User: The target is the chemotaxis protein CheW from Gammaproteobacteria.

Target sequence: MANEIRGIMIPVSKEKKVLLPNAIIAEVVSYDDIKKVDNAPDWLLGNINWRGYDIPLICYETLSTGKNLDGKITGRVAVIKALGDIEKMPYFAMLVEGVPRLQLVTQGDLQVHEMEDEENNAIASRVTIAEDMSEIPNIRYIEHILNVSLHS

Starting nanobody, numbered sequentially along the chain: EVQLVESGGGLVQPGGSLRLSCAASGVTPGNSLMGWFRQAPGKGREFVATHQIMGSTRRTNYADSVKGRFTISRDNAGNSVYLQMNSLRAEDTAVYYCLFVSIDLGGGYLVYRYWGQGTQVTVSS

A model of the two together, with the target as the first chain:
């Protein structure tokens, strides 16, 4: 009856936080260099090396809004376990802008907002948890467009 | 596969009433939001009303333009949603679309959205 899961609330820009299940976050780390991808869309920053994997790095803010982040990208990434075709892309990385924090998610505290006429497919939902607003990314869609962008 | 079937639209005089229905098939019982949006000719799709079930918690929300005139309700299984539209006005004329949002908290926060094909409501003298 009472479903309670451990989520991670992660700032992805000054104005936006995302909510992800703790279970799909492999690690939150600093990165050294980004290897650019030819003809990549603005939200696909390139590839980074993580534990011997070359994994794609995305900017969720650019993907979800079309707006680029200011200045040089510095800081940390969240390495995310893929939900879909793990043989082709077992992990990808998402740029983060702050310290992730544990967020317990219960059914009674979660409010789902569905008010947009022009919904971005990368956003699964906008939610409020106890007056704290965030977005749930559409991980399967993100994996799909990464596959298209990396293999086209 | 989730499919949504709307019904109950039609032609009605101002001040009249209609009841819209939307049945979802292919759904798994659980956390979900159902509701109605509408689109008048030449305009964008506009929020009307939603009914959210999260565990035992139920929440409704209405656009200001329909509060007091429209009532959203949902069957006990949560697979059908209804919109009772009273005191209809010419500005309520639109195609009304059913929305179903499936929410799977245990499956990596998977949220799926489905739209119906729409049902026409025309309010005219």
């Amino acid at each position: 009856m009472a479903n309670e899961i451990r989520g991670i609330m992660i700032p992805v820009s000054k104005e936006k936080k995302v909510l992800l299940p703790n279970a799909i976050i492999a690690e939150v780390v600093s990165y050294d260099d980004i290897k650019k991808v030819d003809n990549a869309p603005d939200w696909l920053l390139g590839n980074i090396n993580w534990r011997g994997y070359d994994i794609p790095l995305i900017c969720y803010e650019t993907l979800s809004t079309g707006k680029n982040l200011d200045g040089k990208i510095t800081g940390r990434v969240a390495v995310i376990k893929a939900l879909g075709d793990i043989e082709k892309m077992p992990y990808f990385a998402m740029l983060v802008e702050g310290v992730p924090r544990l967020q317990l998610v219960t059914q009674g505290d979660l409010q789902v907002h569905e008010m947009e006429d022009e919904e971005n497919n990368a956003i699964a939902s906008r939610v409020t948890i106890a007056e704290d607003m965030s977005e749930i990314p559409n991980i399967r869609y993100i994996e799909h467009i990464l596959n298209v962008s990396l293999h086209s | 596969e989730v499919q949504l079937v709307e019904s109950g639209g039609g032609l009605v005089q101002p001040g009249g009433s209609l009841r819209l229905s939307c049945a979802a098939s292919g759904v798994t019982p659980g956390n979900s939001l159902m509701g109605w949006f509408r689109q008048a000719p030449g305009k964008g799709r506009e929020f009307v009303a939603t009914h959210q079930i999260m565990g035992s918690t139920r929440r409704t929300n209405y656009a200001d333009s329909v509060k007091g005139r429209f009532t959203i309700s949902r069957d006990n299984a949560g697979n059908s949603v209804y919109l009772q539209m009273n005191s209809l006005r010419a500005e309520d004329t639109a195609v009304y679309y059913c929305l179903f949002v499936s929410i799977d908290l245990g499956g990596g926060y998977l949220v799926y959205r489905y739209w119906g094909q729409g049902t026409q409501v025309t309010v005219s003298s």

Model: Every structure and mutation effect discussed here comes from computational prediction, not from measurement.

User: What does G108->S do? This CDR3 glycine only grazes the target's P21.

Model: Predicted affinity is about the same, so the starting design remains the parent. Serine reaches the target's L83, while the binder's Y109 loses the target's I136, and the two changes may offset each other.

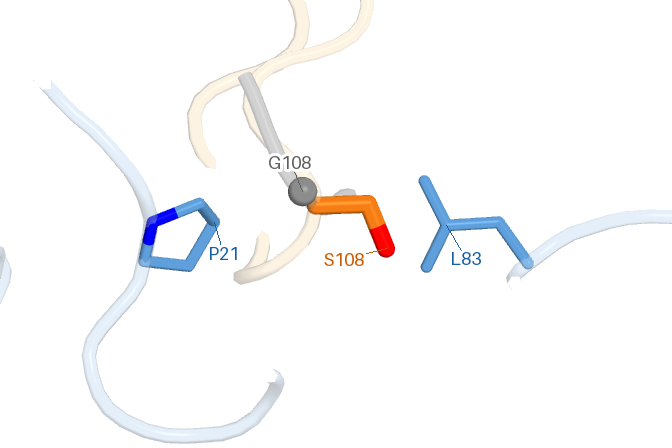
G108->S beside the target's P21 and L83, with the old side chain gray, the new one orange and target residues blue. Throughout, dashed lines are the polar contacts of just the one model drawn; the text follows the consensus of the predictions, so the two can differ.

User: How about M54->L, L105->F and L110->F? M54 in CDR2 rests on the target's Q107 and L110. In CDR3, L105 meets the target's I5 and L110, and the binder's own L110 meets R140.

Model: This variant ranks lower and is dropped. It has no reliable placement on CheW. The two rings may be too bulky, but no mutation can be singled out.

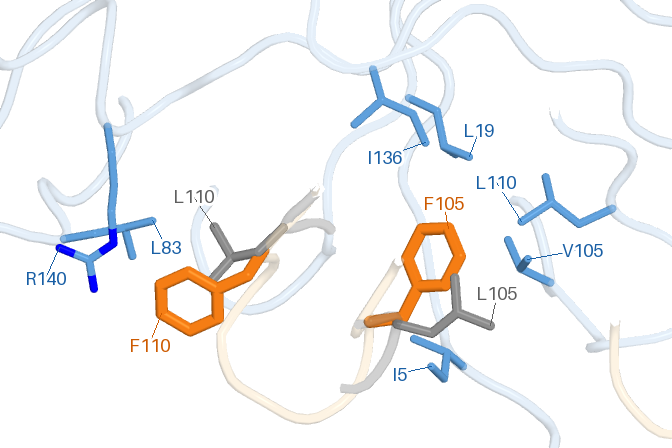
L105->F and L110->F near the target's I5, L110 and R140.

User: And Y109->R? The tyrosine lies against the target's I5, L19, L20, P21 and I136.

Model: That is expected to hurt, and the complex becomes uncertain. Those target residues form a hydrophobic patch, probably a costly place to bury a charge. Tyrosine stays.

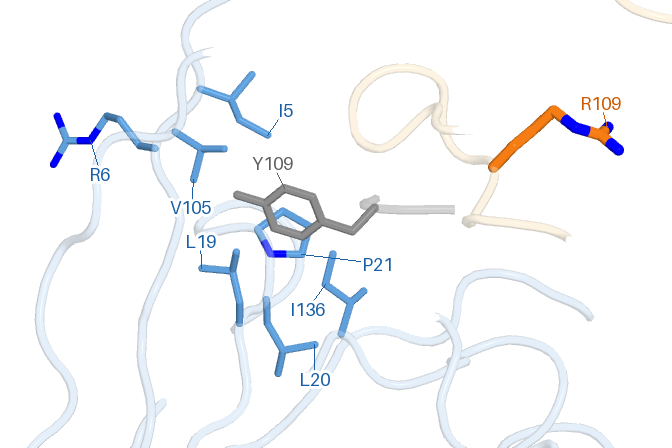
Y109->R laid onto the parent's pose, among the target's I5, L19, L20, P21 and I136.

User: What about L99->G, L110->G and Y112->W in CDR3? L99 has no stable target contact, while the binder's L110 leans on the target's R140 and Y112 brushes it.

Model: The result is a poorer predicted binder with no dependable pose, so the parent stands. Two new glycines could loosen the loop, though tryptophan's bulk may also matter.

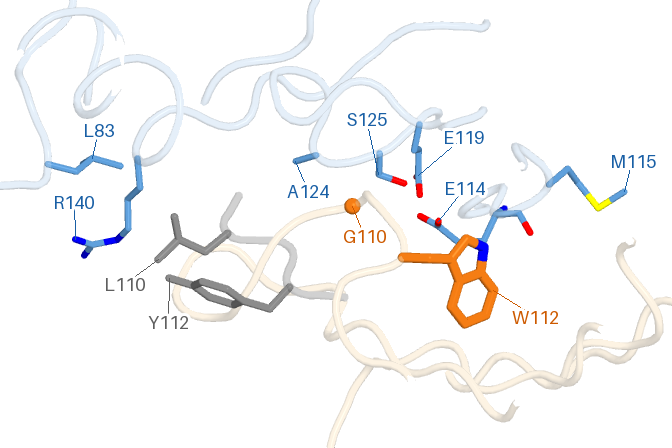
L110->G and Y112->W laid onto the parent's pose, near the target's A124, S125 and R140.

User: What happens with I103->Y, where CDR3 touches the target's V112?

Model: Predicted affinity falls, and isoleucine is kept. The variant finds no clear docking position, perhaps because this spot suits isoleucine's compact, branched shape more than a long ring.

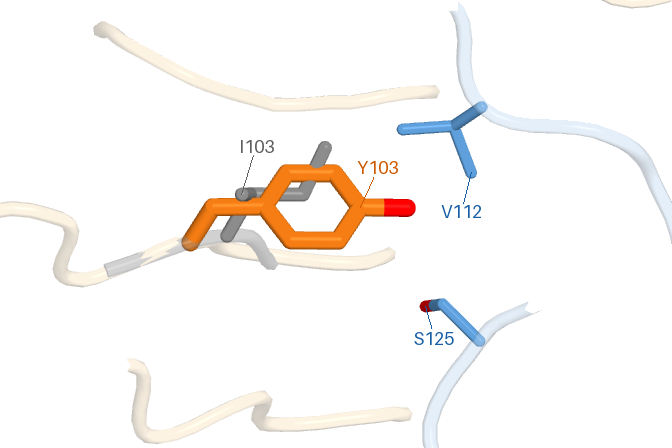
I103->Y near the target's V112 and S125.

User: And P29->L? This CDR1 proline makes no lasting contact with CheW.

Model: It ranks higher and becomes the parent. Leucine makes no lasting contact either, but the binder's M54 gains the target's V112, and L105 gains Q107. The effect looks indirect: removing proline's backbone constraint may let neighboring loops settle differently.

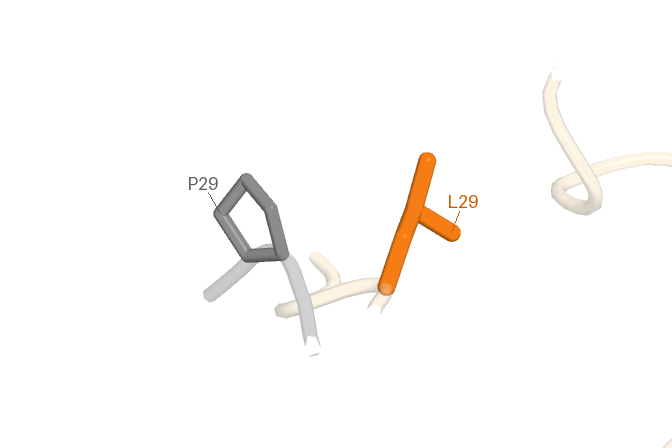
P29->L, with no target residue close enough to be drawn.

User: What does G108->L do to that faint contact with the target's P21?

Model: The variant ranks lower and is set aside. Leucine reaches the target's L83, and the binder's Y109 picks up L83 and R140. However, the binder's F37 and Q52 lose the target's E114 and Q111, and R59 loses its hydrogen bond to the target's G108 backbone. Added bulk beside the tyrosine may shift the whole nanobody.

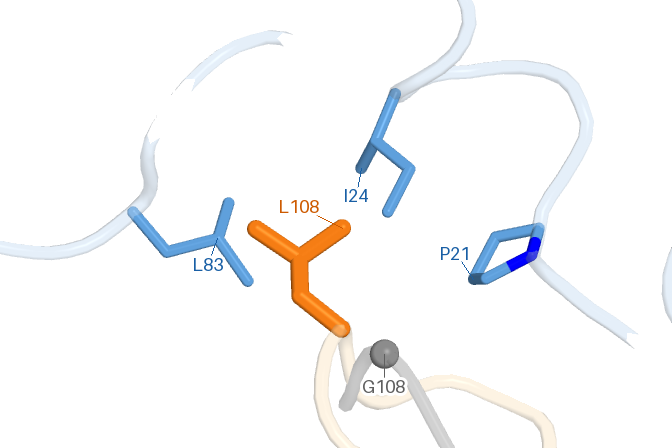
G108->L beside the target's P21, I24 and L83.

User: Take G55->I, I103->L and L105->Y. G55 in CDR2 skims the target's Q107, I103 touches V112, and L105 sits against the target's Q107 and L110.

Model: Predicted affinity falls sharply, so none is kept. No trustworthy pose emerges. All three reshape the surface facing one stretch of CheW, and crowding there is plausible.

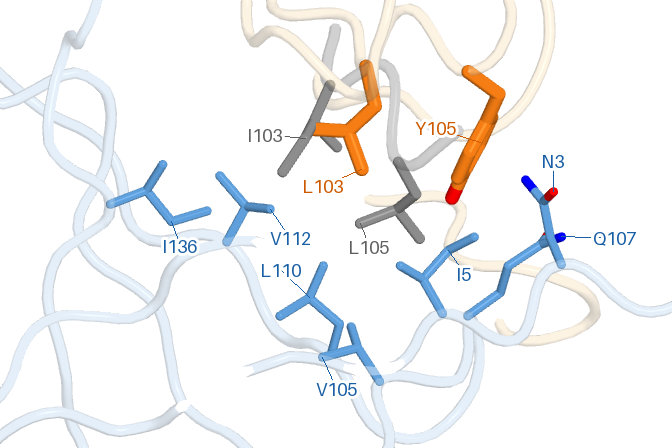
L105->Y and I103->L laid onto the parent's pose, near the target's I5, Q107, L110 and V112.

User: What about S56->D, G108->L and Y109->M? S56 in CDR2 has no regular target contact, G108 grazes the target's P21, and Y109 covers the hydrophobic patch.

Model: This is a far better predicted binder and the new parent. M109 keeps the target's I5, L19, L20 and P21, L108 settles against P21, and D56 stays clear of CheW. The binder's I103 gains the target's I136 and a hydrogen bond from its own backbone to Q107. L105 gains the target's E4 but leaves its L110, and R59 loses its backbone hydrogen bond.

Since G108->L alone ranks lower, its effect seems to depend on context. Flexible methionine may make room that tyrosine does not, although a contribution from D56 cannot be excluded.

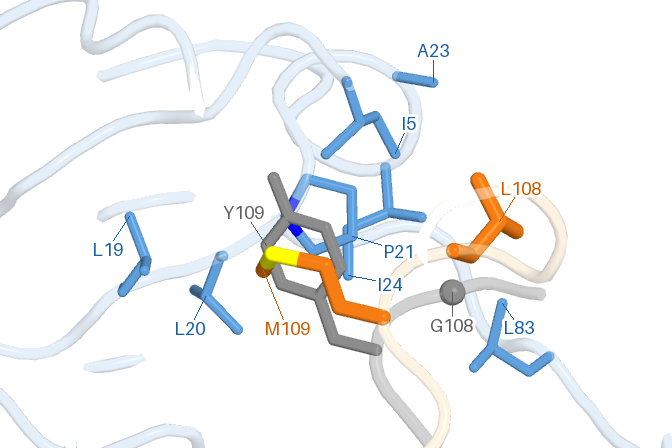
Y109->M and G108->L against the target's I5, L19, L20 and P21.

User: How do L33->M, R59->H and L105->Y fare? L33 in CDR1 touches the target's V112, R59 in CDR2 touches Q111, and L105 now nestles among E4, I5, V105, T106 and Q107.

Model: They rank far lower and are discarded. M33 adds the target's E114 and H59 hydrogen-bonds to Q111, but Y105 loses E4, I5 and T106. The binder's I103 also loses both Q107 and I136. The new contacts apparently cannot make up for a displaced CDR3.

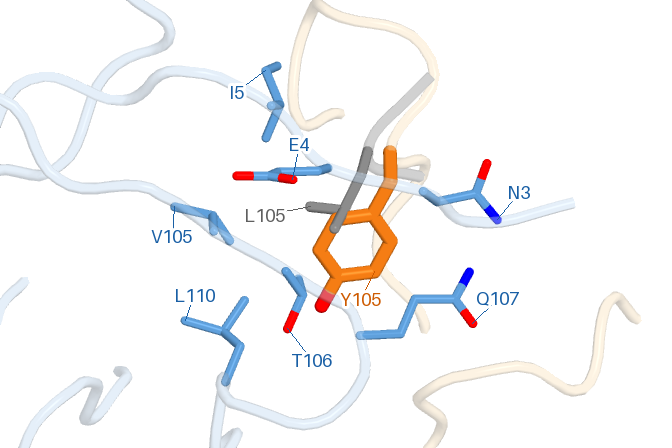
L105->Y near the target's E4, I5, V105, Q107 and L110.

User: And T28->V, L105->V and G106->S? T28 in CDR1 has no consistent contact, L105 fills the site just described, and G106 brushes the target's A2.

Model: Together they are expected to hurt badly, leaving the parent in place. V28 remains off the interface, S106 grazes the target's I5, and V105 retains only Q107. The binder's I103 and L108 lose their contacts too. Valine may be too short, or the loop may need glycine's flexibility.

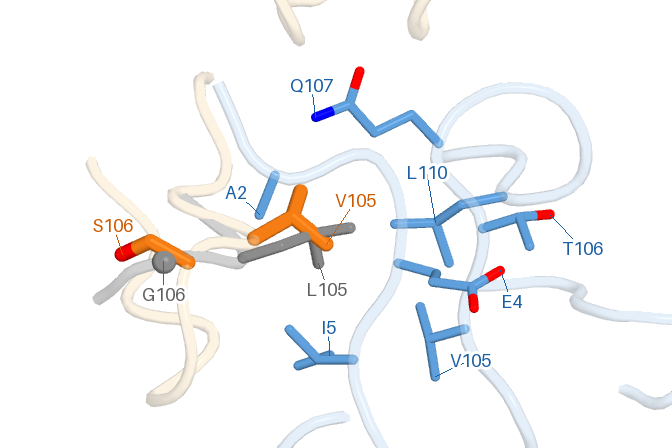
L105->V and G106->S near the target's A2, I5 and Q107.

User: What about L110->Q in the binder? In this parent, that leucine has no stable contact with CheW.

Model: Predicted affinity rises, and this variant becomes the parent. Glutamine only brushes the target's R140, so contacts explain little. A polar side chain may simply suit an exposed position near a charge.

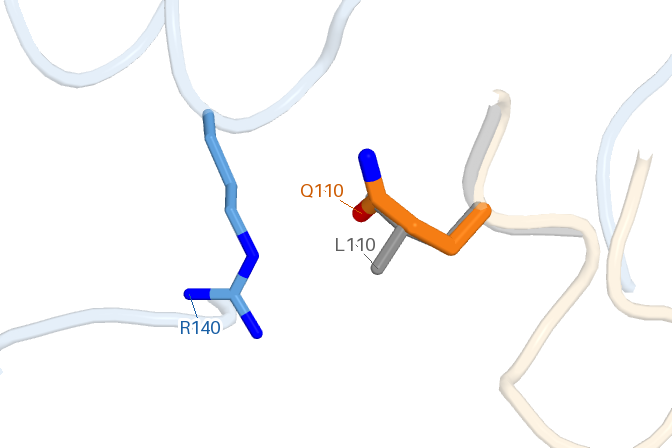
L110->Q near the target's R140.

User: What do G107->E, L108->H and M109->L do? The binder's G107 makes no steady contact, L108 rests on the target's P21, and M109 covers I5, L19, L20, P21 and V105.

Model: The ranking hardly moves, so the parent is retained. E107 stays off the target, H108 extends to the target's I24 and L83, and L109 holds the patch except for V105. Another aliphatic side chain seems acceptable at 109, at least in this combination.

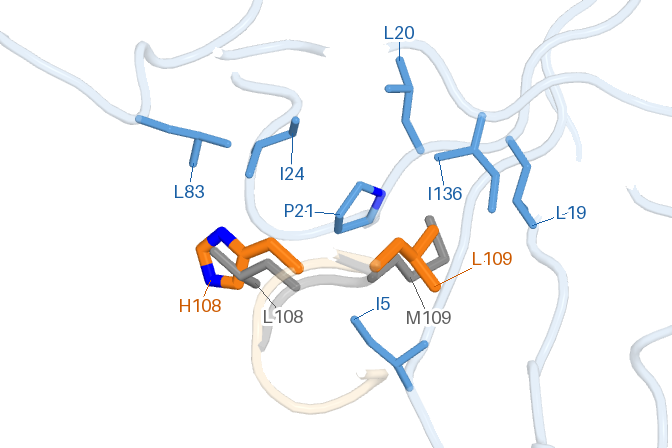
M109->L and L108->H near the target's I5, L19, P21, I24 and L83.

User: Consider R59->T, L105->P and L108->I. R59 lies against the target's Q111, L105 against E4, I5 and V105 through Q107, and L108 against P21.

Model: This is a much poorer predicted binder, with an unresolved pose, and it is not carried forward. Proline could distort CDR3 while removing a well-connected side chain, but the other mutations may share the blame.

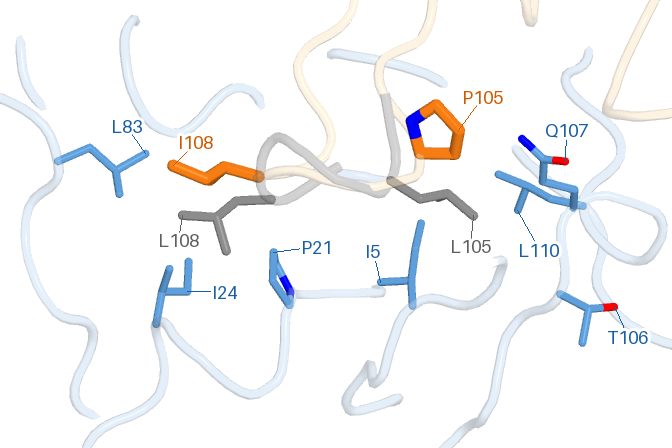
L105->P and L108->I near the target's I5, P21 and Q107.

User: How about T50->H, G106->L and R113->N? T50 in CDR2 skims the target's E114, G106 skims A2, and R113 in CDR3 hydrogen-bonds to the backbone of A124.

Model: Predicted affinity drops steeply, and the parent holds. H50 hydrogen-bonds to the target's E114 and L106 meets N3, but N113 only grazes E119 and A124. The binder's I103 also loses its bond to Q107. Asparagine probably lacks arginine's reach, though its share of the loss is not isolated.

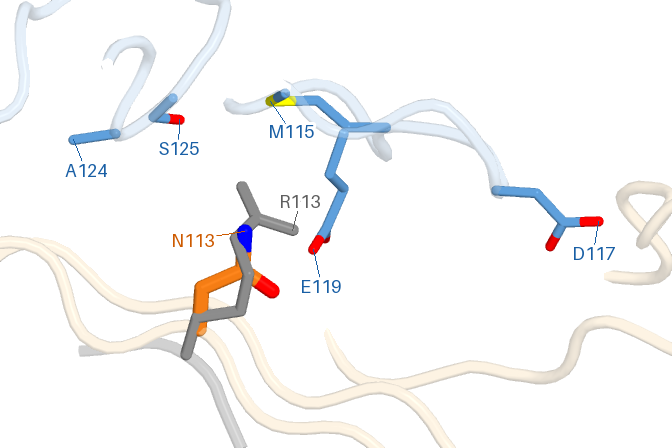
R113->N near the target's E119, A124 and S125.

User: And M54->L, L108->F and M109->L? M54 touches the target's V112, L108 touches P21, and M109 occupies the hydrophobic patch.

Model: The variant ranks lower and is left behind. F108 adds the target's I24 and L109 trades V105 for I136, but L54 makes only glancing contacts. The I103 bond to the target's Q107 disappears, while the binder's N31 and Q52 gain hydrogen bonds. Since L109 also appears in a neutral variant, L54 or F108 is the likelier cause.

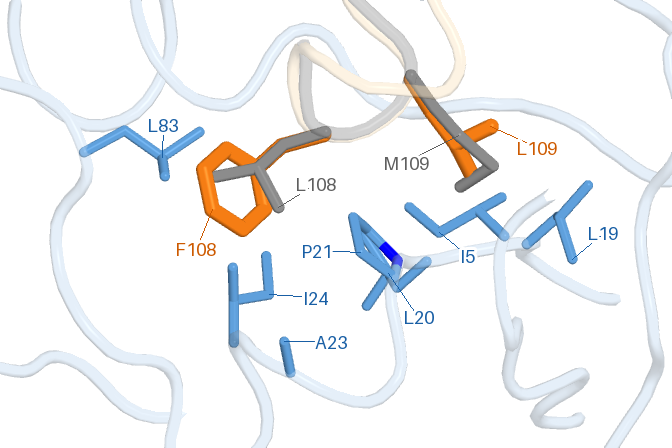
M109->L and L108->F near the target's I5, L19, P21 and I24.

User: What does I103->L do alone? The isoleucine touches the target's I136, and its backbone hydrogen-bonds to Q107.

Model: It ranks far lower, so isoleucine stays. Leucine contacts the target's L110 instead, and the binder's L105 loses E4, I5 and V105. The two side chains are isomers, so shape is the likely issue: isoleucine's branch next to the backbone may hold the loop in position.

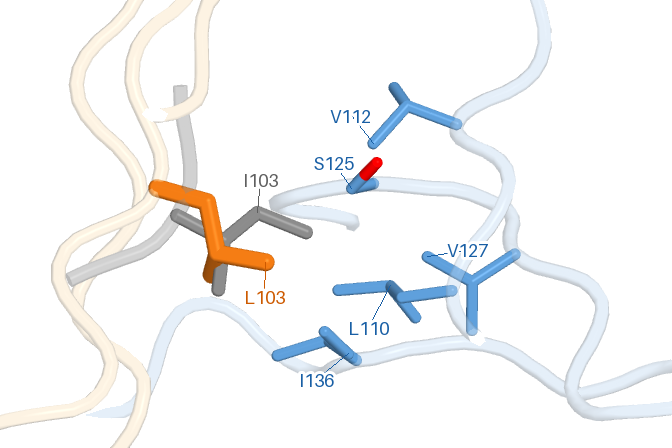
I103->L near the target's L110, V112 and I136.

User: And L108->M, where leucine rests on the target's P21?

Model: Predicted affinity is essentially unchanged, and the parent is kept. Methionine preserves the target's P21 and adds A23, suggesting that extra reach here brings little.

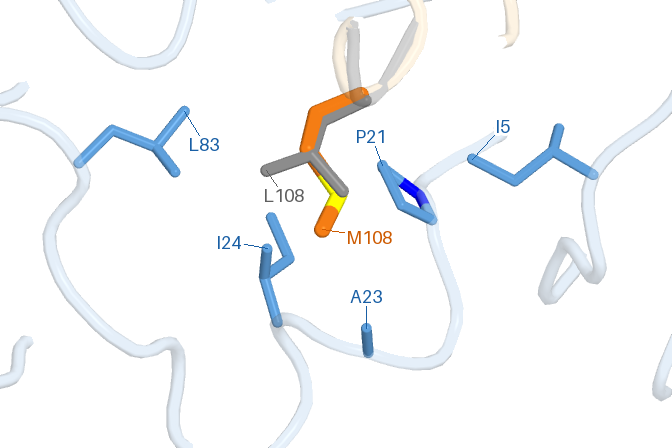
L108->M near the target's P21, A23 and I24.

User: Which design comes out best, and what does this target want?

Model: The best carries P29->L, S56->D, G108->L, Y109->M and L110->Q. It is a far better predicted binder than the start, with a confidently modelled interface.

Final sequence: EVQLVESGGGLVQPGGSLRLSCAASGVTLGNSLMGWFRQAPGKGREFVATHQIMGDTRRTNYADSVKGRFTISRDNAGNSVYLQMNSLRAEDTAVYYCLFVSIDLGGLMQVYRYWGQGTQVTVSS

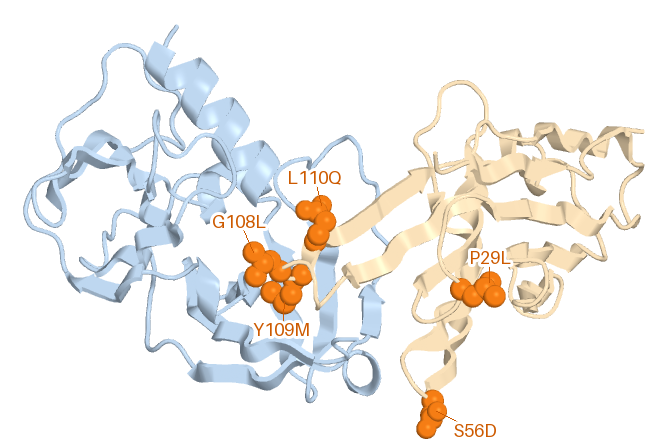
The final complex, with the target pale blue, the binder pale orange and side chains that differ from the start as orange spheres.

The predictions favor a closely fitted, largely aliphatic CDR3. Isoleucine at 103 meets the target's I136 and bonds through its backbone to Q107. Leucine at 105 fits among the target's E4, I5 and V105 through Q107, and every variant replacing it ranks lower, though always with other mutations. Position 109 suits a hydrophobic side chain such as methionine against the target's I5, L19, L20 and P21. Beside it, leucine or methionine at 108 covers P21.

Around this core, the binder's R113 bonds to the target's A124 backbone, L33, Q52 and M54 surround the target's V112, and framework F37, F47 and N61 meet E114. At the margins, the predictions favor leucine over proline at binder position 29 and glutamine over leucine at 110.

They disfavor arginine at 109, leucine or tyrosine at 103, and leucine at 108 next to tyrosine at 109. New contacts elsewhere do not appear to compensate when the binder's I103 and L105 lose their hold.